# Interface mutations in a minibinder against Defective in cullin neddylation protein

The target is a metazoan Defective in cullin neddylation protein, or possibly one domain of it. Its binding site is a mostly helical surface, rich in aromatic side chains and bordered by polar and charged ones.

Target sequence: MTRLGCDSIDKLRKRCETIDREIQDSQQFKDFYQFTFNFAKNPGQKGLDLEMAIAYWNFIFTGRFKFLDLWCEFLKSHYKRAIPKDTWNLLLEFSNTIDDTMSNYDEDGAWPVLIDEFVEYARPLITNATTPAASSNS

Starting binder, 88 residues: PSEEYLKKLRALAKSAEKEEKILRKRMKELKADIGKSMTEEEVREELSRLTGKAFFRLYLLYKELFGDEESKEGAKIFRDFAIRFIGQ

Backbone model:
């Protein structure tokens, strides 16, 4: 069937709500997300430069990954290396799986070590944000 | 390179330029609202969201024009679009 047959980007913008719904289609977003890595990296390189990876994540993941800001800050301070394809792809799966407190993260699971390290970095920060509310404020 | 291929590249490049102009205009408008109807953080998040939608529209156009074919020149158009927001 006809995809978004678009001679004019203006027509797409007039239907921003339609575009938002299509981006929320999980399979279409997955395809777009994985495609992004391929055109973002330099030809002939296997990884995506960290600065570029962070920029693209901020463009396409805002509002889709609760921990995006923490993830990017963690990478800038603790990793400082190019992002492999598998890490890029698995971050989408992590974002779809992880709960708001990271309580369902399995440190013994098959996640990349970098994501294990991120969870260690992030959990205390999330817990501190929720600790004052552990008892009733009334 | 064929005339058809070059037309496809020009269409993609023109769309990327149009998206950039729209985003830059929105950036100026949103920044003028800082401290009024929006915080600086809200503006940053909105600009990121709008940029992501522009990338998605360019991706859809790329798929319409090239299908499953890889285009080195088309990939460069996407990277150049991103660089304008990162390194400018």
């Amino acid at each position: 069937m006809t995809r978004l047959g678009c001679d004019s980007i203006d027509k797409l913008r007039k239907r921003c709500e339609t575009i938002d719904r299509e981006i929320q289609d999980s399979q279409q977003f997955k395809d777009f997300y994985q495609f992004t890595f391929n055109f973002a990296k330099n030809p002939g390189q296997k990884g995506l430069d960290l600065e570029m990876a962070i920029a693209y994540w901020n463009f396409i993941f805002t509002g889709r990954f609760k921990f995006l800001d923490l993830w990017c800050e963690f990478l800038k301070s603790h990793y400082k290396r190019a992002i492999p394809k598998d890490t890029w792809n698995l971050l989408l799966e992590f974002s779809n799986t992880i709960d708001d407190t990271m309580s369902n993260y399995d440190e013994d699971g098959a996640w990349p070590v970098l994501i294990d390290e991120f969870v260690e970095y992030a959990r205390p920060l999330i817990t501190n944000a929720t600790t004052p509310a552990a008892s009733s404020n009334s | 390179p064929s005339e058809e291929y070059l037309k496809k590249l020009r269409a993609l490049a023109k769309s990327a330029e149009k998206e950039e102009k729209i985003l830059r205009k929105r950036m100026k408008e949103l920044k003028a609202d800082i401290g009024k109807s929006m915080t600086e953080e809200e503006v940053r998040e909105e600009l990121s969201r709008l940029t992501g939608k522009a990338f998605f529209r360019l991706y859809l156009l790329y798929k319409e024009l090239f299908g499953d074919e890889e285009s080195k020149e088309g990939a460069k158009i996407f990277r150049d679009f991103a660089i304008r927001f990162i390194g400018q």

Binder helices 2 and 3 lie across target F32, F35, F39, Y56 and F59. All structures here are computed, so every effect on binding is a prediction rather than a measurement. Each trial is compared with the current lead, the best design up to that point.

## Trial 1: F55→L

F55→L gives a large predicted gain in affinity. On helix 2, the phenylalanine contacts target F32, F39, Y56 and F59, and leucine keeps all but F39. The binder shifts, bringing its I83 against target M52 and drawing its F85 away from target F59. The smaller side chain may let the helices settle better. This variant becomes the current lead.

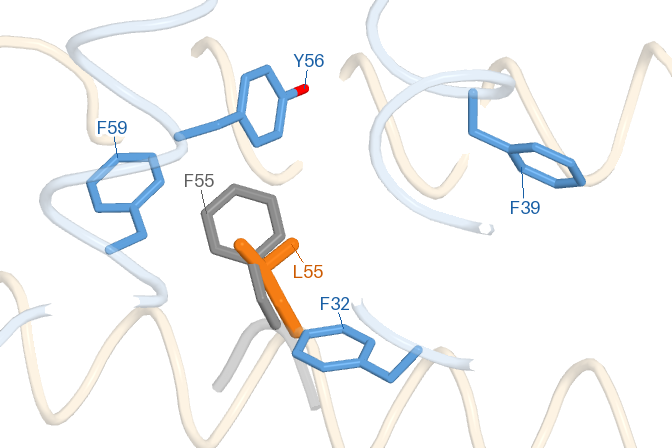
F55→L, with the old side chain in gray, the new one in orange and target F32, F39, Y56 and F59 in blue. Dashes in these pictures mark polar contacts in a single prediction; the discussion ignores those that don't recur across predictions.

## Trial 2: T51→L

T51→L is expected to reduce affinity and is not kept. Both side chains at this helix 2 position rest against target F59, so the contacts do not explain the loss.

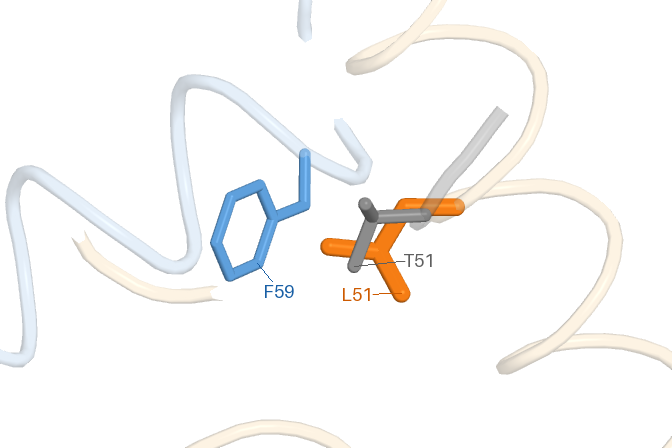
T51→L beside target F59.

## Trial 3: L55→R + Y59→M + I83→F

L55→R + Y59→M + I83→F produces a large predicted loss. In the current lead, binder L55 contacts target F32, Y56 and F59, binder Y59 meets target D31, F32 and F35, and binder I83 touches target M52. The variant cannot be placed reliably. Burying arginine's charge among aromatic rings is a plausible cause, although that mutation is not tested alone.

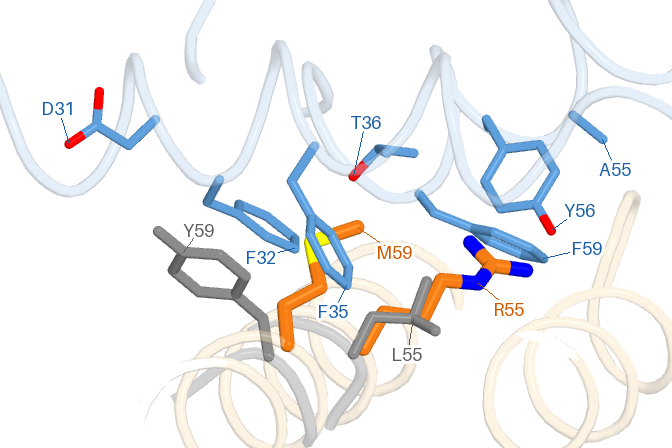
L55→R and Y59→M overlaid on the earlier pose, near target D31, F32, F35, Y56 and F59.

## Trial 4: Y59→L + L60→K + Y62→W

The predicted effect of Y59→L + L60→K + Y62→W is strongly negative. Beforehand, the two binder tyrosines together cover target D31, F32, F35 and F39, while binder L60 grazes target Q28. The variant's position on the target is uncertain. Reshaping this stretch of helix 2 may spoil its fit, but no single mutation can be blamed.

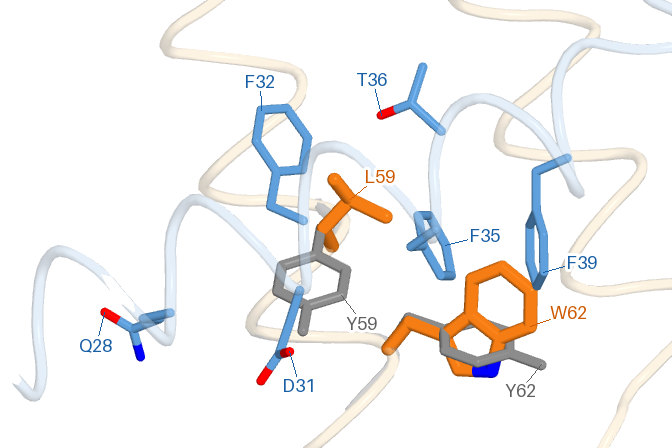
Y59→L and Y62→W overlaid on the earlier pose, near target D31, F32, F35 and F39.

## Trial 5: F56→V

F56→V brings a predicted loss. The phenylalanine on helix 2 spans target Q28 and F32, whereas valine reaches only F32. The short side chain probably covers too little of this patch.

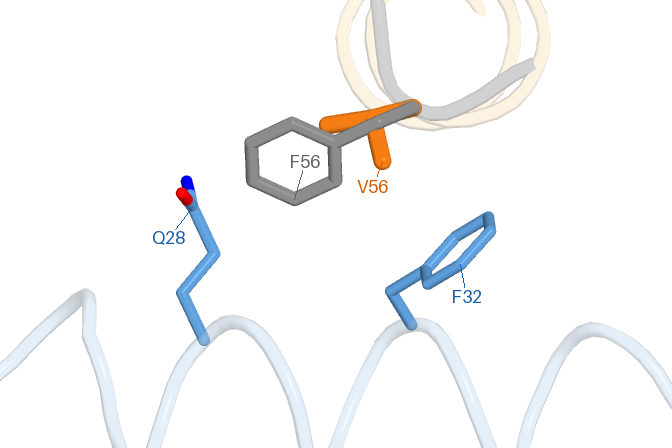
F56→V with target Q28 and F32.

## Trial 6: A82→F

A82→F is expected to reduce affinity sharply. On helix 3, alanine touches only target Y56, while phenylalanine also reaches M52, A55 and F59. Binder F85 regains target F59, but binder L55, I83 and I86 lose target Y56, M52 and F59, respectively. The ring appears to make its contacts at its neighbors' expense.

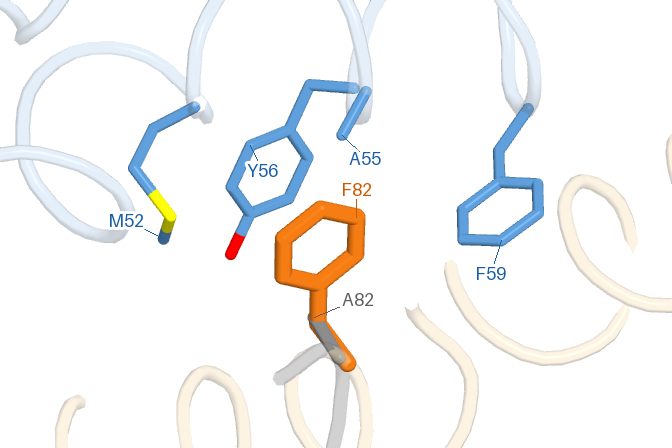
A82→F among target M52, A55, Y56 and F59.

## Trial 7: S48→N

S48→N is expected to enhance affinity. Serine on helix 2 only skims target N58, F59 and T62, whereas asparagine sits against N58 and F59. Its extra reach may suit this partly polar edge, even though binder I83 loses target M52. The mutation joins F55→L in the current lead.

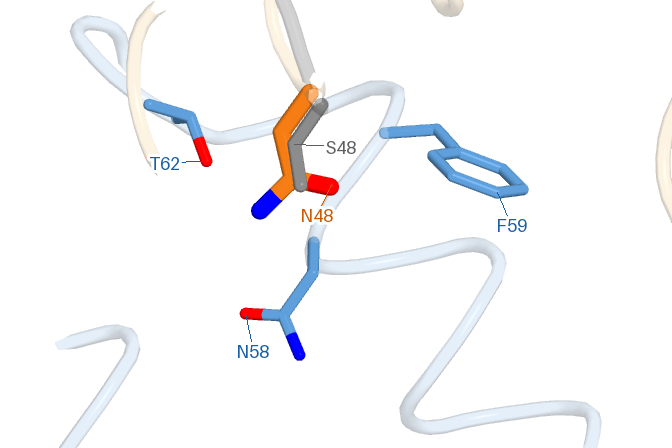
S48→N with target N58, F59 and T62.

## Trial 8: A82→M

A82→M has a negative predicted effect. Like alanine, methionine contacts target Y56, but nearby binder F78 loses target F32. The added bulk may disturb the seating of helix 3.

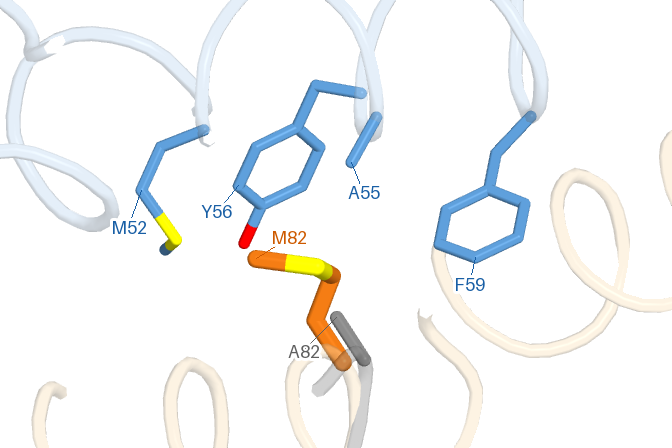
A82→M near target M52, A55, Y56 and F59, with the old binder overlaid on the new pose.

## Trial 9: N48→K + L60→M + A82→L

A large predicted loss follows N48→K + L60→M + A82→L. Lysine keeps target N58 but gives up F59, and binder position 60 still only brushes target Q28. Binder L82 adds target M52 and F59, while binder F78 trades target F32 for Y56. Crowding at position 82 would fit the earlier trials, though the three effects cannot be separated.

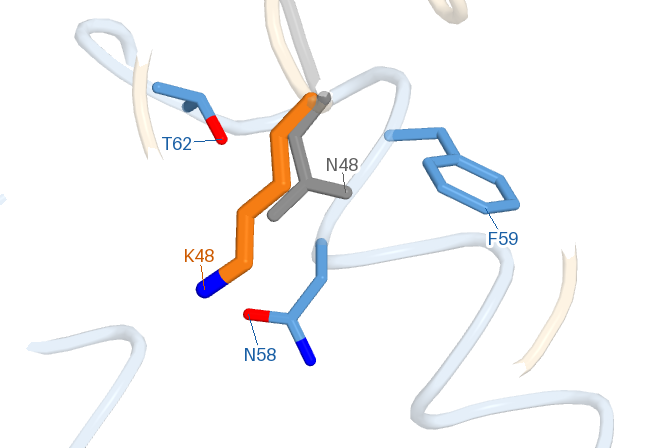
N48→K near target N58, F59 and T62, with the old binder overlaid on the new pose.

## Trial 10: A82→I

A82→I is expected to reduce affinity. Isoleucine touches target M52 as well as Y56, but binder Y59, F78 and I86 lose target D31, F32 and F59, respectively. Again, a larger residue here seems to loosen packing elsewhere.

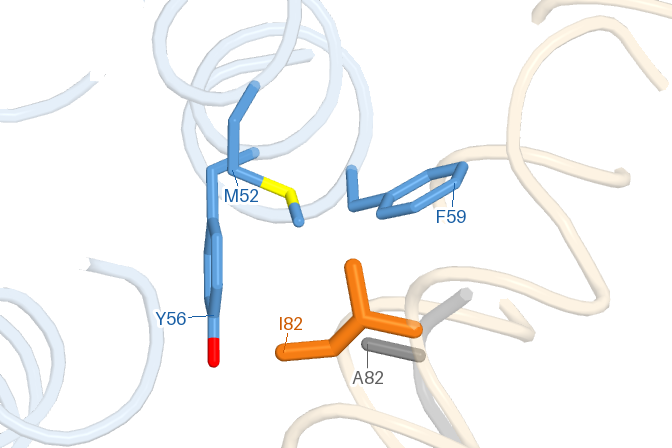
A82→I with target M52, Y56 and F59.

## Trial 11: E45→Q

E45→Q leaves predicted affinity essentially unchanged and is not adopted. Either side chain on helix 2 lies against target T62, suggesting that this contact does not need a charge.

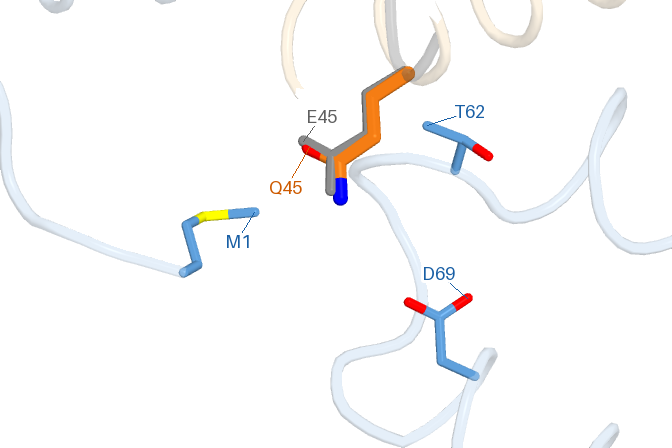
E45→Q near target M1, T62 and D69, with the old binder overlaid on the new pose.

## Trial 12: F56→Y + A82→M + I86→M

For F56→Y + A82→M + I86→M, the predicted effect is negative. The new tyrosine keeps target F32 and forms a hydrogen bond to Q28. Binder M82 adds target M52 and F59, and binder loop residue 86 exchanges target F59 for E51. Binder I83 regains target M52, but binder F78 loses target F32 and F39. This resembles the disturbance with A82→M alone, although the other mutations may contribute.

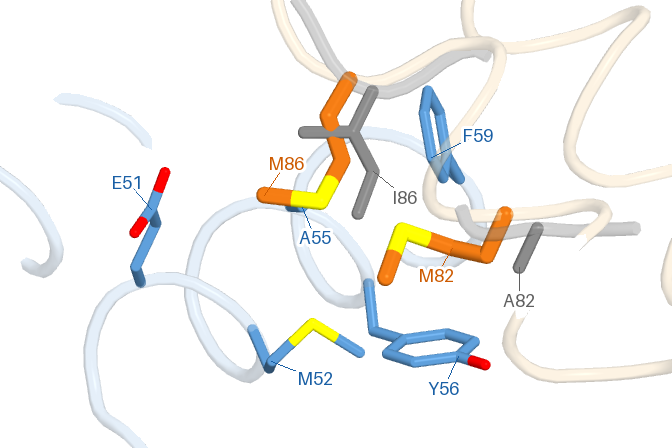
A82→M and I86→M with target E51, M52, A55, Y56 and F59.

## Trial 13: Y62→I

Y62→I is predicted to be roughly neutral. Isoleucine preserves the contacts with target F35 and F39, so a ring seems dispensable here. Binder F78 and I83 pick up target T36 and M52, respectively, and binder R79 gains a hydrogen bond to the backbone of target K41. These additions bring no clear benefit, and the current lead stands.

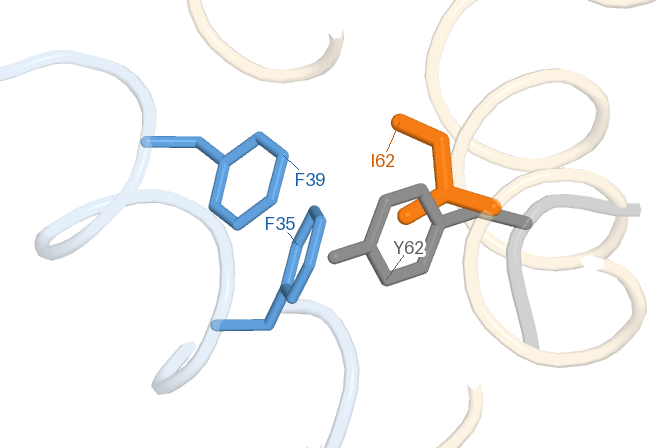
Y62→I with target F35 and F39.

## Trial 14: R49→S

R49→S makes no appreciable difference to predicted affinity and is not kept. Arginine on helix 2 has only marginal contact with target F59 and T62, and serine with F59 alone, so there is probably little to lose.

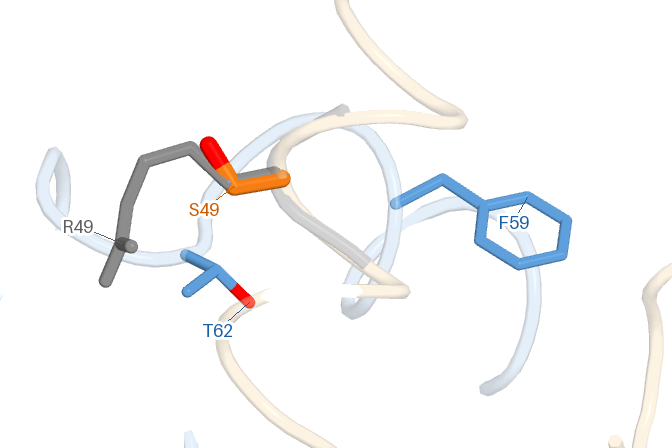
R49→S with target F59 and T62.

## Trial 15: T51→L

T51→L, now in a binder carrying N48, gives a large predicted loss. Both residues again contact target F59. Leucine may fit the space less well than compact threonine, but the contacts account for neither the loss nor its greater size here.

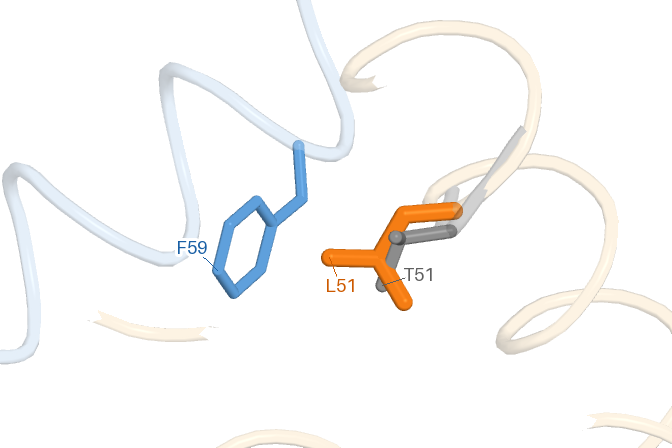
T51→L next to target F59.

## Trial 16: E41→K + Y59→F + F78→L

The predicted effect of E41→K + Y59→F + F78→L is positive. On helix 2, glutamate sits near the like charge of target D69, whereas lysine forms a salt bridge with it. Binder F59 keeps the tyrosine's contacts with target D31, F32 and F35. On helix 3, position 78 moves from target F32 and F39 to F35 and F39.

Elsewhere, binder L55 trades target F59 for F39, binder F56 gains target F29, and binder L60 settles against target Q28. Binder Y62 and A75 both lose target F39. Replacing repulsion with attraction is a reasonable explanation for the gain, but no variant isolates it. All three mutations enter the current lead.

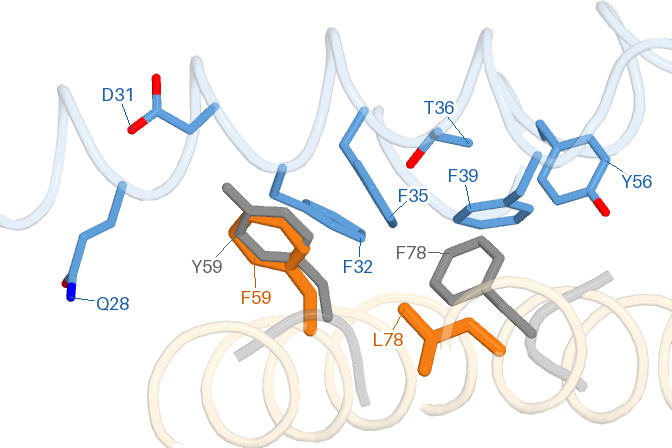
Y59→F and F78→L near target D31, F32, F35 and F39.

## Trial 17: K41→Q + N48→W + A82→M

K41→Q + N48→W + A82→M results in a predicted loss. Glutamine gives up the salt bridge to target D69 and finds no stable partner. Tryptophan keeps target N58 and F59, and methionine reaches target F59 as well as Y56. The missing charge pair and the bulk at binder position 82 may both contribute.

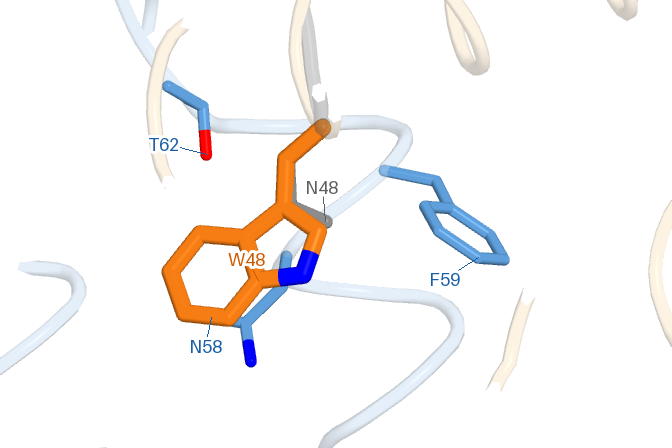
N48→W with target N58, F59 and T62.

## Final design: E41→K + S48→N + F55→L + Y59→F + F78→L

The best design comes from trial 16. Its interface is modeled with confidence, and it shows a large predicted gain over the start.

Final sequence: PSEEYLKKLRALAKSAEKEEKILRKRMKELKADIGKSMTEKEVREELNRLTGKALFRLFLLYKELFGDEESKEGAKILRDFAIRFIGQ

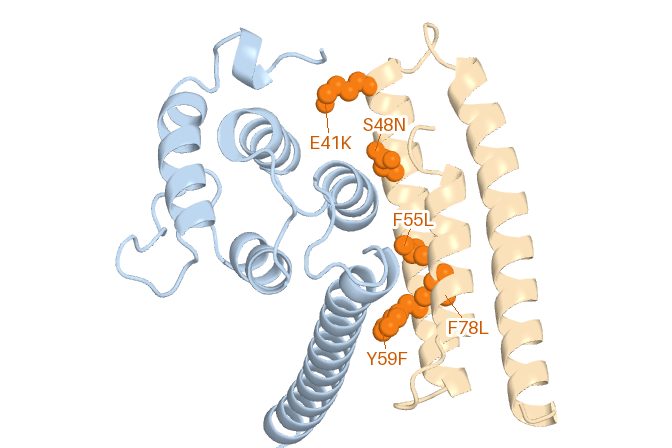
The final complex, with the target in pale blue, the binder in pale orange and side chains that differ from the start as orange spheres.

The predictions favor a hydrophobic binder face sized to fit the target's aromatic patch. Binder L55, F56, F59, Y62 and L78 cover target F32, F35 and F39, while binder T51, F85 and I86 gather around target F59. On the binder, leucine is preferred to phenylalanine at 55, phenylalanine to valine at 56 and threonine to leucine at 51. Position 62 accepts tyrosine or isoleucine.

At the polar border, the predictions favor asparagine over serine at binder position 48 and, less certainly, lysine at 41 opposite target D69. Binder R79, which is never varied, forms hydrogen bonds to target N42 and the F39 backbone. Binder positions 45 and 49 tolerate the polar replacements tried.

The models argue against enlarging binder A82 opposite target Y56, since every variant that does so is expected to reduce affinity, even when the new side chain makes more contacts. They also caution against a charge at binder position 55 and against reshaping 59, 60 and 62 together, although that evidence comes only from combined mutations.